# Reading a Nanobody Surface Against Ferritin: Question and Prediction

The target is ferritin from Verrucomicrobiota, and the sequence shown may be one domain of it.

Target sequence: MSVPHPEVVSLLEKQLTHEFHAAQAYTALGYWCDVQHWSGYSQFFHKQAAEERTHAARILQHLADRDVVPQIGALAAPKKDYEDLEQCAQAAYDLERNNTRGIHEAYAVALKHGDFPAQVLLHWFISEQVEEEAWSDKLVAKTKRAACAGALLYLDRHLEKELSGTGGGGE

Starting nanobody, the first working design: QVQLQESGGGLVQAGGSLRLSCAASGSPVRLYLITWYRQAPGKQREWVATMFYDGSIAYASSVEGRFTLSRDNAKNTVYLQMNSLKPEDTAVYYCNLQSKDAQYWGQGTQVTVSS

No laboratory binding data support the outcomes below; they and the structures alike are computed. Residues are numbered sequentially along each chain.

## 1. L33I with F52H

The first mutant carries two mutations in the nanobody, L33I in CDR1 and F52H in CDR2. How does it compare with the starting design?

Prediction: It scores far below the starting design, which remains the working design. In that design, Leu33 rests against the target's Tyr107, His123 and Ile126, while Phe52 covers target His104, Tyr107 and Ile126. Neither replacement side chain is placed with confidence. A likely reason is that histidine, smaller and more polar than phenylalanine, fills this partly greasy patch less well, though L33I changes at the same time and may share the blame.

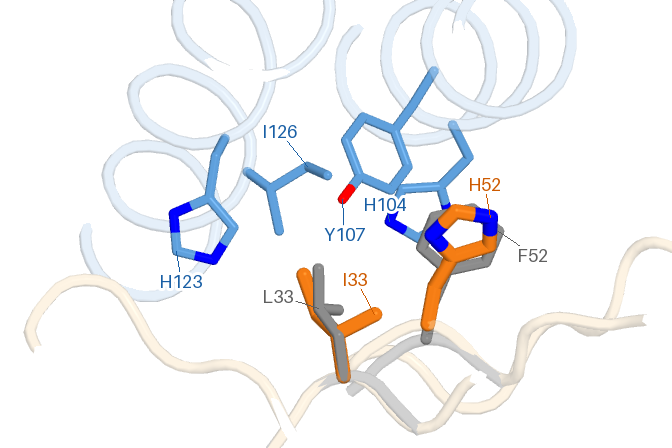
Close-up of L33I and F52H laid onto the earlier design's pose, with the old side chains gray, the new ones orange, and target residues His104, Tyr107, His123 and Ile126 blue. These views use one predicted model apiece and draw its polar contacts as dashes; the text goes by what most predictions agree on, which may be fewer bonds.

## 2. Q98L with A102G

Both mutations now fall in CDR3: Q98L and A102G. Does the pair help or hurt?

Prediction: This mutant outperforms the starting design in silico, so Leu98 and Gly102 are carried forward in the new working design. Position 98 lies against the target's His123 both before and after, and position 102 has no steady target contact in either form. Elsewhere, the nanobody's Trp47 gains contact with target Ala108. Leucine may suit the spot because it need not give up water to sit against the target, as polar glutamine must, but the two mutations are not separated here.

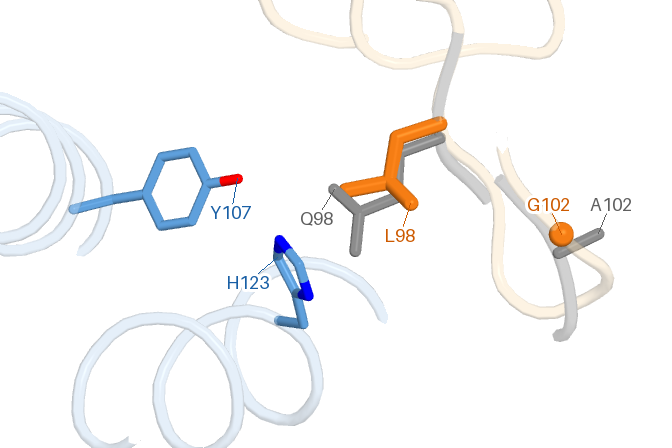
Close-up of Q98L and A102G, with target residues Tyr107 and His123.

## 3. Y53I with L98N

Y53I in CDR2 is combined with L98N in CDR3. What happens to the score?

Prediction: The mutant is computed to be strongly unfavorable, and the working design stands. Tyr53 had been lying against the target's Ile126 and Val130, and Leu98 against target His123. Neither new side chain has a trustworthy position in the model. The pair removes an aromatic ring and puts a polar amide where a hydrophobic side chain had been, so a loss of nonpolar contact is a reasonable inference, with the share of each mutation unknown.

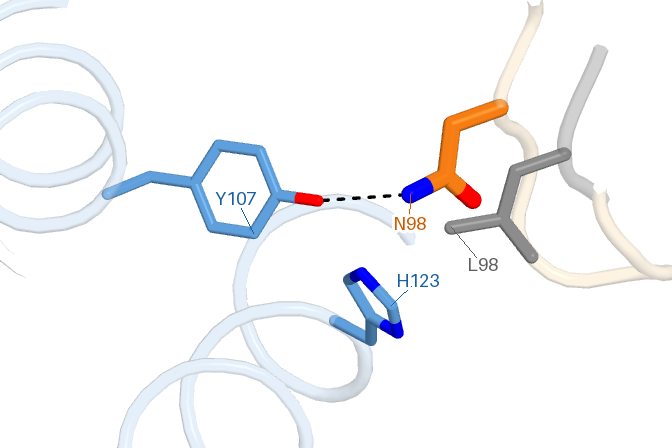
Close-up of L98N, with target residues Tyr107 and His123.

## 4. S56H with K100R

S56H alters CDR2 and K100R alters CDR3. Is the mutant superior or inferior to the working design?

Prediction: It is inferior by the score, and by a large margin, so neither mutation is kept. Ser56 forms a hydrogen bond with the target's His104; His56 only grazes that residue. Arg100 looks better on paper, since it keeps the contact Lys100 had with target Ser127 and adds a salt bridge to target Glu131. The lost hydrogen bond may outweigh the gained charge pair, but this mutant alone cannot prove it.

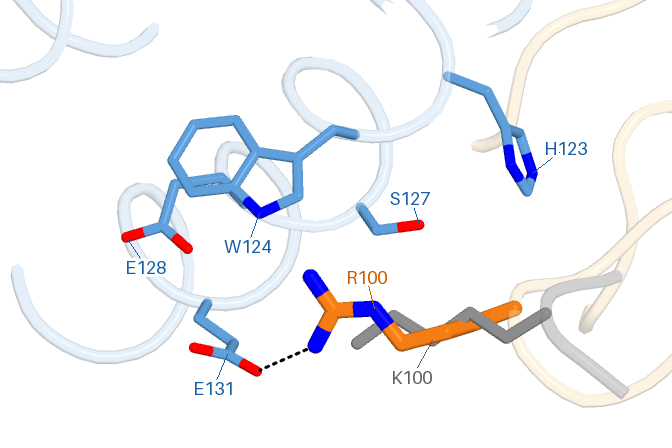
Close-up of K100R, with target residues His123, Trp124, Ser127, Glu128 and Glu131.

## 5. T50N with F52N

Two CDR2 positions become asparagine, through T50N and F52N. Where does this mutant land?

Prediction: It lands far below the working design, which is retained. Thr50 had made only slight contact with the target's Tyr107 and Leu111, whereas Phe52 had been resting on target His104, Tyr107 and Ile126. Neither asparagine is modelled in a reliable position. The exchange of a large aromatic side chain for a small polar one at position 52 is a plausible cause, although T50N may contribute.

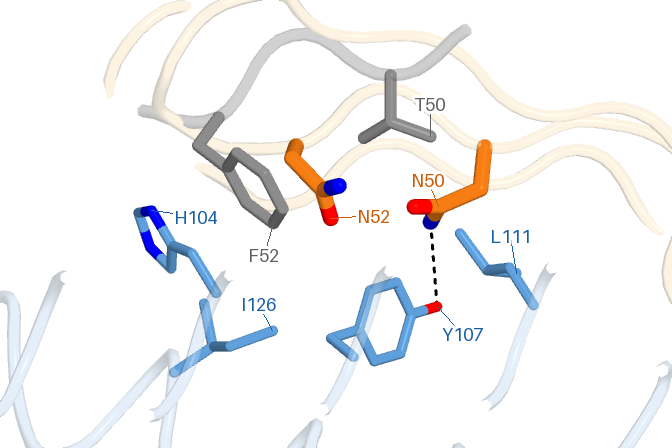
Close-up of T50N and F52N, with target residues His104, Tyr107, Leu111 and Ile126.

## 6. Y53V with D54Y

Neighboring CDR2 residues change together in Y53V and D54Y. Does the score rise or fall?

Prediction: It falls steeply, and the working design does not change. Tyr53 touches the target's Ile126 and Val130. Asp54 forms a salt bridge with target Arg97, though it also sits near the like-charged Glu133 of the target. Neither Val53 nor Tyr54 is confidently placed. Tyrosine carries no negative charge to pair with arginine, which may explain part of the drop; the smaller side chain at position 53 may explain some as well.

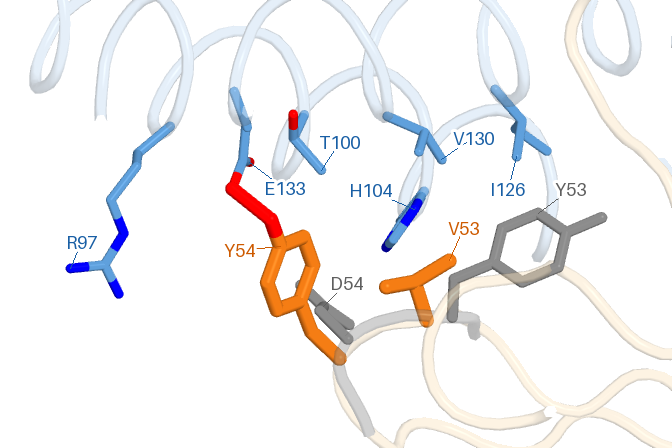
Close-up of Y53V and D54Y, with target residues Arg97, Thr100, His104, Ile126, Val130 and Glu133.

## 7. T50S with S56Y

T50S trims one CDR2 side chain while S56Y enlarges another. Which way does the balance tip?

Prediction: The mutant underperforms badly in silico, leaving the working design in place. Ser50 keeps only a slight contact with the target's Leu111. Tyr56 now leans on target His104 and Glu105, but the hydrogen bond from position 56 to His104 is gone. The surroundings shift too: Tyr53 gains contact with target Thr100 and His104, and Asp54 gains a salt bridge with target Arg101, while Leu33 and Phe52 lose target Ile126 and Trp47 loses target Ala108. The bulk of Tyr56 may be disturbing its neighbors, so that new contacts come at the price of old ones.

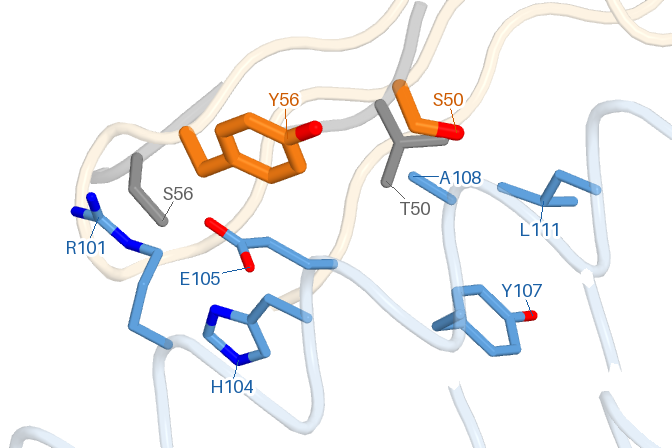
Close-up of T50S and S56Y, with target residues Arg101, His104, Glu105, Tyr107, Ala108 and Leu111.

## 8. F52N with D54A

F52N returns, this time beside D54A, again in CDR2. What is the computed result?

Prediction: This mutant is computed to be highly unfavorable, and it is set aside. The working design has Phe52 against the target's His104, Tyr107 and Ile126, and Asp54 in a salt bridge with target Arg97. Neither replacement has a dependable pose. Alanine cannot form a salt bridge and asparagine is a poor stand-in for an aromatic ring, so both losses may matter.

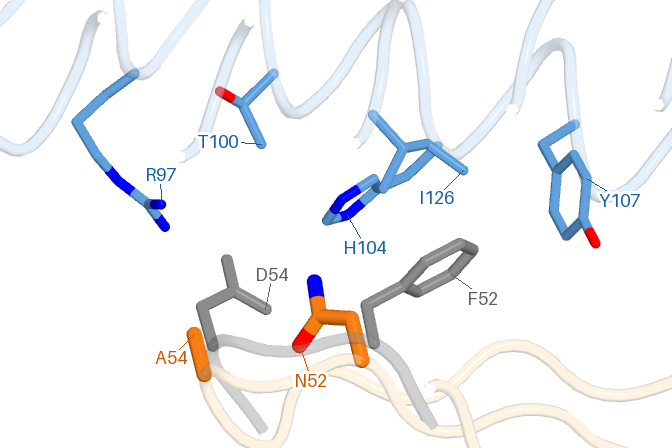
Close-up of F52N and D54A laid onto the earlier design's pose, with target residues Arg97, Thr100, His104, Tyr107 and Ile126.

## 9. D54Y with L98Y

Tyrosine enters twice, as D54Y in CDR2 and L98Y in CDR3. Do two added rings pay off?

Prediction: They do not; the mutant scores far below the working design, which carries on as before. Position 54 loses its negative charge, and with it the means to pair with the target's Arg97. Leu98 had been seated against target His123. Neither tyrosine is resolved with confidence, so the contacts cannot show whether the lost charge or the larger side chain at position 98 costs more.

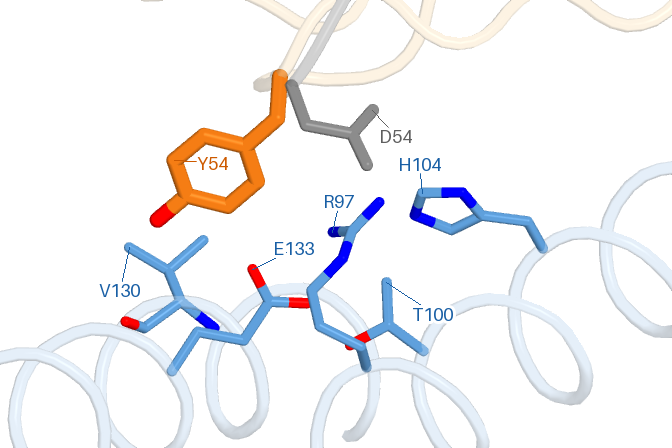
Close-up of D54Y laid onto the earlier design's pose, with target residues Arg97, Thr100, His104, Val130 and Glu133.

## 10. T50W with K100Q

T50W greatly enlarges a CDR2 side chain, and K100Q removes a charge from CDR3. How does the mutant fare?

Prediction: By the score it is much inferior, and the working design is kept. Thr50 makes slight contact with the target's Tyr107 and Leu111, and Lys100 rests on target Ser127. Both new side chains lack a confident position. Tryptophan may simply be too large for the space beside those residues, but K100Q could equally be responsible.

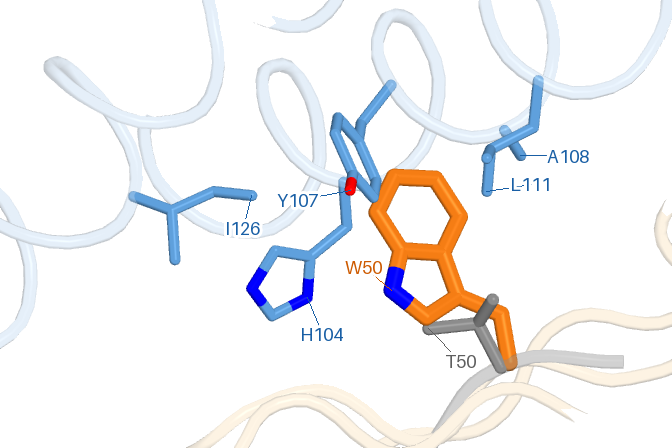
Close-up of T50W laid onto the earlier design's pose, with target residues His104, Tyr107, Ala108, Leu111 and Ile126.

## 11. D54T with K100N

Two charged side chains become neutral, through D54T in CDR2 and K100N in CDR3. What does the score say?

Prediction: It drops a long way below that of the working design, so both charged residues stay. Asp54 had its salt bridge with the target's Arg97, and Lys100 its contact with target Ser127. Neither Thr54 nor Asn100 is reliably placed. Loss of the negative charge that pairs with arginine is a sensible suspect, without being isolated from the change at position 100.

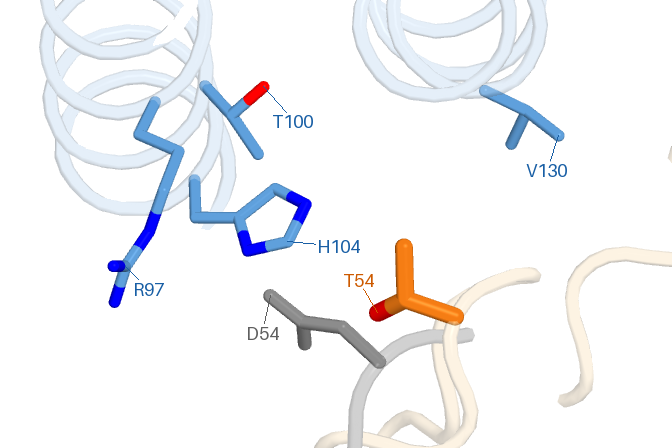
Close-up of D54T, with target residues Arg97, Thr100, His104 and Val130.

## 12. Y53I with L98A

Y53I reappears in CDR2, now with L98A in CDR3. Does this version hold up?

Prediction: No, it underperforms in silico by a wide margin, and the working design persists. Ile53 keeps the target's Val130 but loses target Ile126. Ala98 only skims target His123, where Leu98 had a fuller contact, and Trp47 no longer meets target Ala108. Both new side chains are smaller than the old, which fits a picture of thinner coverage across the interface.

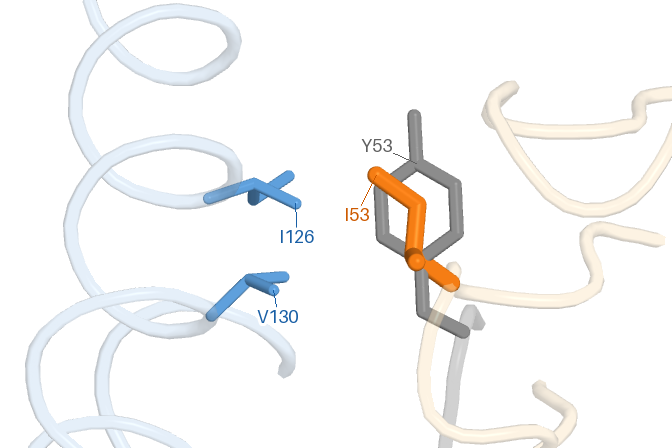
Close-up of Y53I, with target residues Ile126 and Val130.

## 13. L98I with K100T

Within CDR3, L98I makes a subtle change of shape and K100T a larger change of character. Is the mutant above or below the working design?

Prediction: It scores far below, and neither mutation is adopted. Ile98 still lies against the target's His123, just as Leu98 did. Thr100, however, makes only glancing contact with target Ser127, where Lys100 had a firmer one. The shorter, uncharged side chain at position 100 may be part of the problem, yet the listed contacts look too similar to account fully for so large a drop.

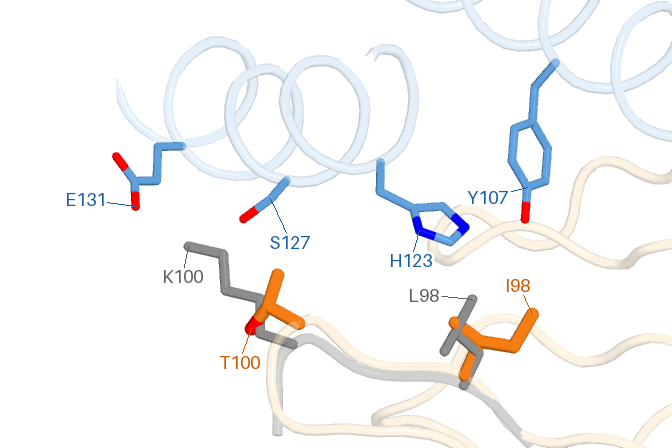
Close-up of L98I and K100T, with target residues Tyr107, His123, Ser127 and Glu131.

## 14. F52L with K100R

F52L keeps CDR2 position 52 hydrophobic, and K100R keeps CDR3 position 100 positive. Is such a conservative pair tolerated?

Prediction: The pair is computed to be strongly unfavorable, and the working design remains. Phe52 spans the target's His104, Tyr107 and Ile126, but Leu52 has no confident placement there, nor does Arg100 beside target Ser127. Leucine is hydrophobic but not aromatic, so the ring itself may matter at position 52, if K100R is not the cause.

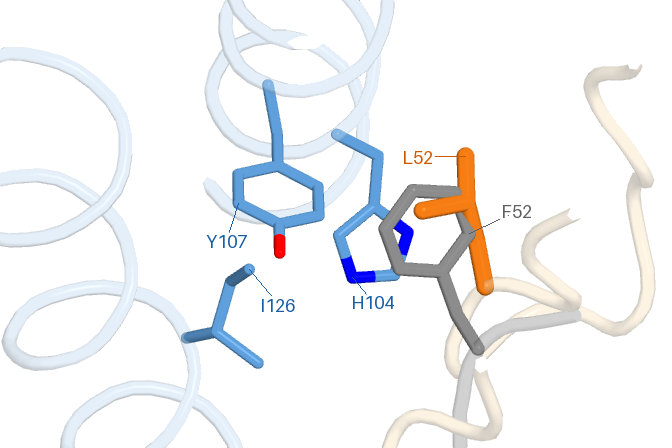
Close-up of F52L, with target residues His104, Tyr107 and Ile126.

## 15. A58K with K100R

K100R comes back in CDR3, alongside A58K in CDR2. Does the new partner alter the verdict?

Prediction: This mutant is superior by the score, so Lys58 and Arg100 join the working design. Ala58 had only brushed the target's Ala108; Lys58 settles against both target His104 and Ala108. Arg100 keeps target Ser127 and forms a salt bridge with target Glu131. The longer side chain at position 58 and the charge pair made by Arg100 offer a plausible explanation. The result also shows that K100R can belong to a favorable mutant, which shifts suspicion in mutants 4 and 14 toward S56H and F52L.

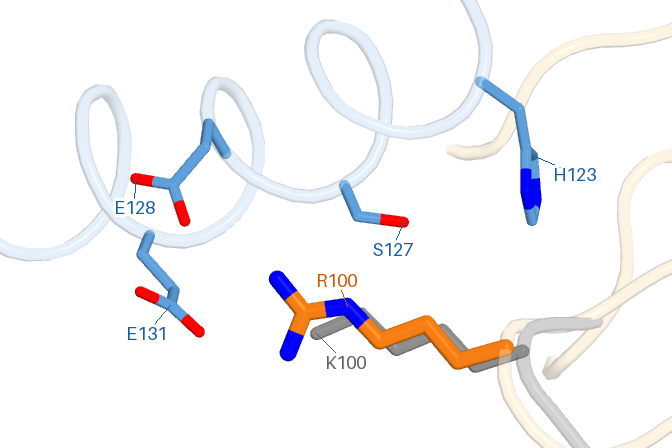
Close-up of K100R, with target residues His123, Ser127, Glu128 and Glu131.

## 16. L33I with D54N

L33I returns in CDR1 with D54N in CDR2. Where does this mutant rank?

Prediction: It ranks below the working design, by a clear but less drastic margin than the earlier failures, and is not carried forward. Leu33 now touches the target's Tyr107 and Ile126; Ile33 retains only Ile126. Asn54 just grazes target Thr100, His104 and Glu133, without the salt bridge Asp54 makes to target Arg97. Losing that charge pair probably hurts, even though asparagine also removes the repulsion from Glu133.

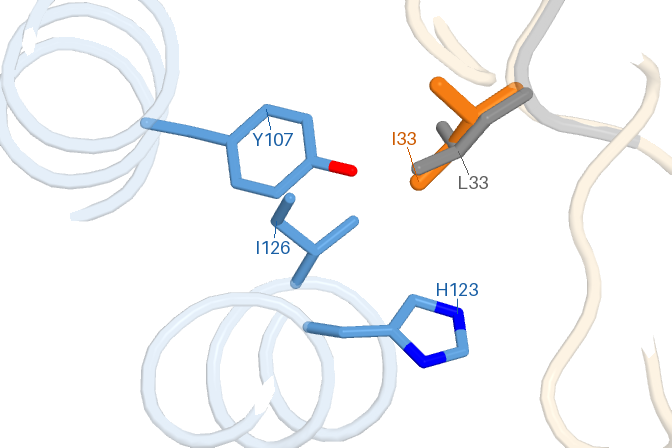
Close-up of L33I, with target residues Tyr107, His123 and Ile126.

## 17. L33M with T50V

L33M in CDR1 meets T50V in CDR2. Do these two hydrophobic substitutions improve matters?

Prediction: The mutant outperforms the working design in silico, and Met33 and Val50 are carried forward. Met33 reaches the target's Tyr107, His123 and Ile126, one residue more than Leu33 did. Val50 sits firmly against target Leu111, which Thr50 had only skimmed. Nearby, Tyr53 gains a hydrogen bond to target His123, and Lys58 adds contact with target Glu105. More hydrophobic contact is the simplest inference, with credit shared between the mutations.

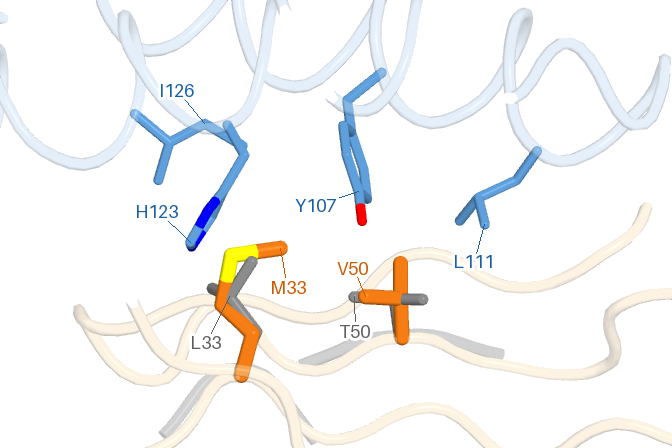
Close-up of L33M and T50V, with target residues Tyr107, Leu111, His123 and Ile126.

## 18. F52Q with S56Q

Glutamine replaces two CDR2 residues, through F52Q and S56Q. Can it serve at both?

Prediction: The score says no: the mutant falls far below the working design, which is unchanged. Phe52 covers the target's His104, Tyr107 and Ile126, and Ser56 hydrogen-bonds to target His104. Neither glutamine is confidently placed. Swapping an aromatic side chain for a polar, flexible one probably weakens the hydrophobic contact, while the effect of S56Q stays unresolved.

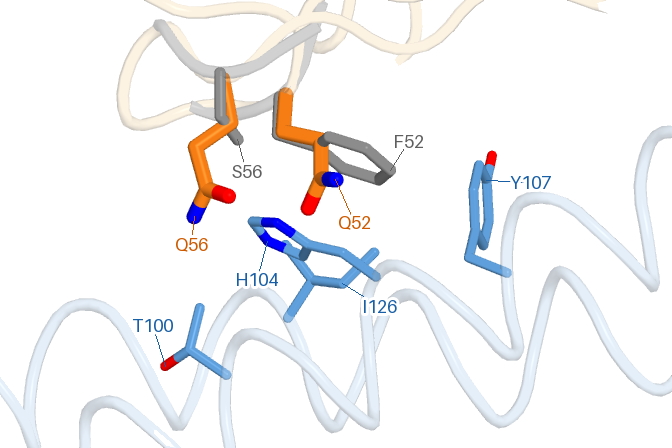
Close-up of F52Q and S56Q laid onto the earlier design's pose, with target residues Thr100, His104, Tyr107 and Ile126.

## The design that comes out on top

The best design overall is mutant 17, which scores far above the starting nanobody. It combines L33M, T50V, A58K, Q98L, K100R and A102G.

Final sequence: QVQLQESGGGLVQAGGSLRLSCAASGSPVRLYMITWYRQAPGKQREWVAVMFYDGSIKYASSVEGRFTLSRDNAKNTVYLQMNSLKPEDTAVYYCNLLSRDGQYWGQGTQVTVSS

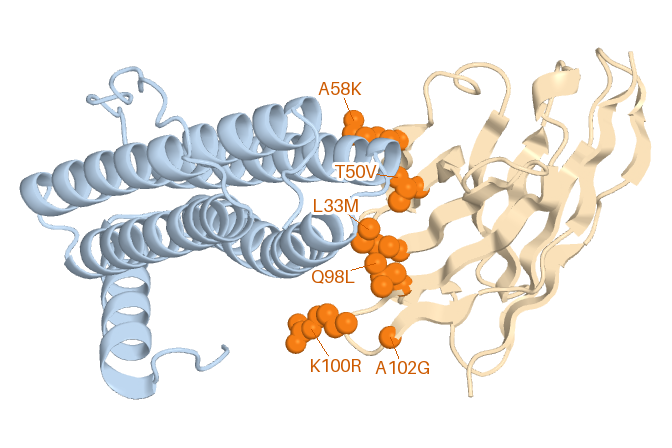
The whole final complex, with the target pale blue, the binder pale orange, and the side chains that differ from the start shown as orange spheres.

## What this ferritin surface wants from a binder

The predictions favor a hydrophobic center ringed by polar and charged contacts. At the center, keep Phe52 against the target's His104, Tyr107 and Ile126: histidine, asparagine, leucine and glutamine all appear only in mutants that score far lower. Keep Tyr53 too, since isoleucine and valine appear only in losing mutants, and it meets target His123, Ile126 and Val130 in the final model. Methionine at 33 and valine at 50 are favored as a pair; isoleucine at 33 and asparagine, serine or tryptophan at 50 all sit in losing mutants. Leucine suits position 98, beside target His123, better than the asparagine, tyrosine, alanine or isoleucine tried there, always with a partner mutation.

Around that center, a small serine at 56 that hydrogen-bonds to target His104 is preferred over histidine, tyrosine or glutamine. A long, positive side chain is favored at 58, near target His104 and Glu105, and at 100, near target Ser127 and Glu131; neutral replacements at 100 all belong to losing mutants. Aspartate at 54 is the safest choice among those tried, but its role is less settled: the final model no longer lists its salt bridge to target Arg97, and target Glu133 lies close by with the same charge.

What to avoid, then, is shrinking or polarizing the hydrophobic center, crowding positions 50 and 56, and neutralizing position 100. Every mutant here changes two residues at once, so these are patterns across predictions, not proof for any single mutation.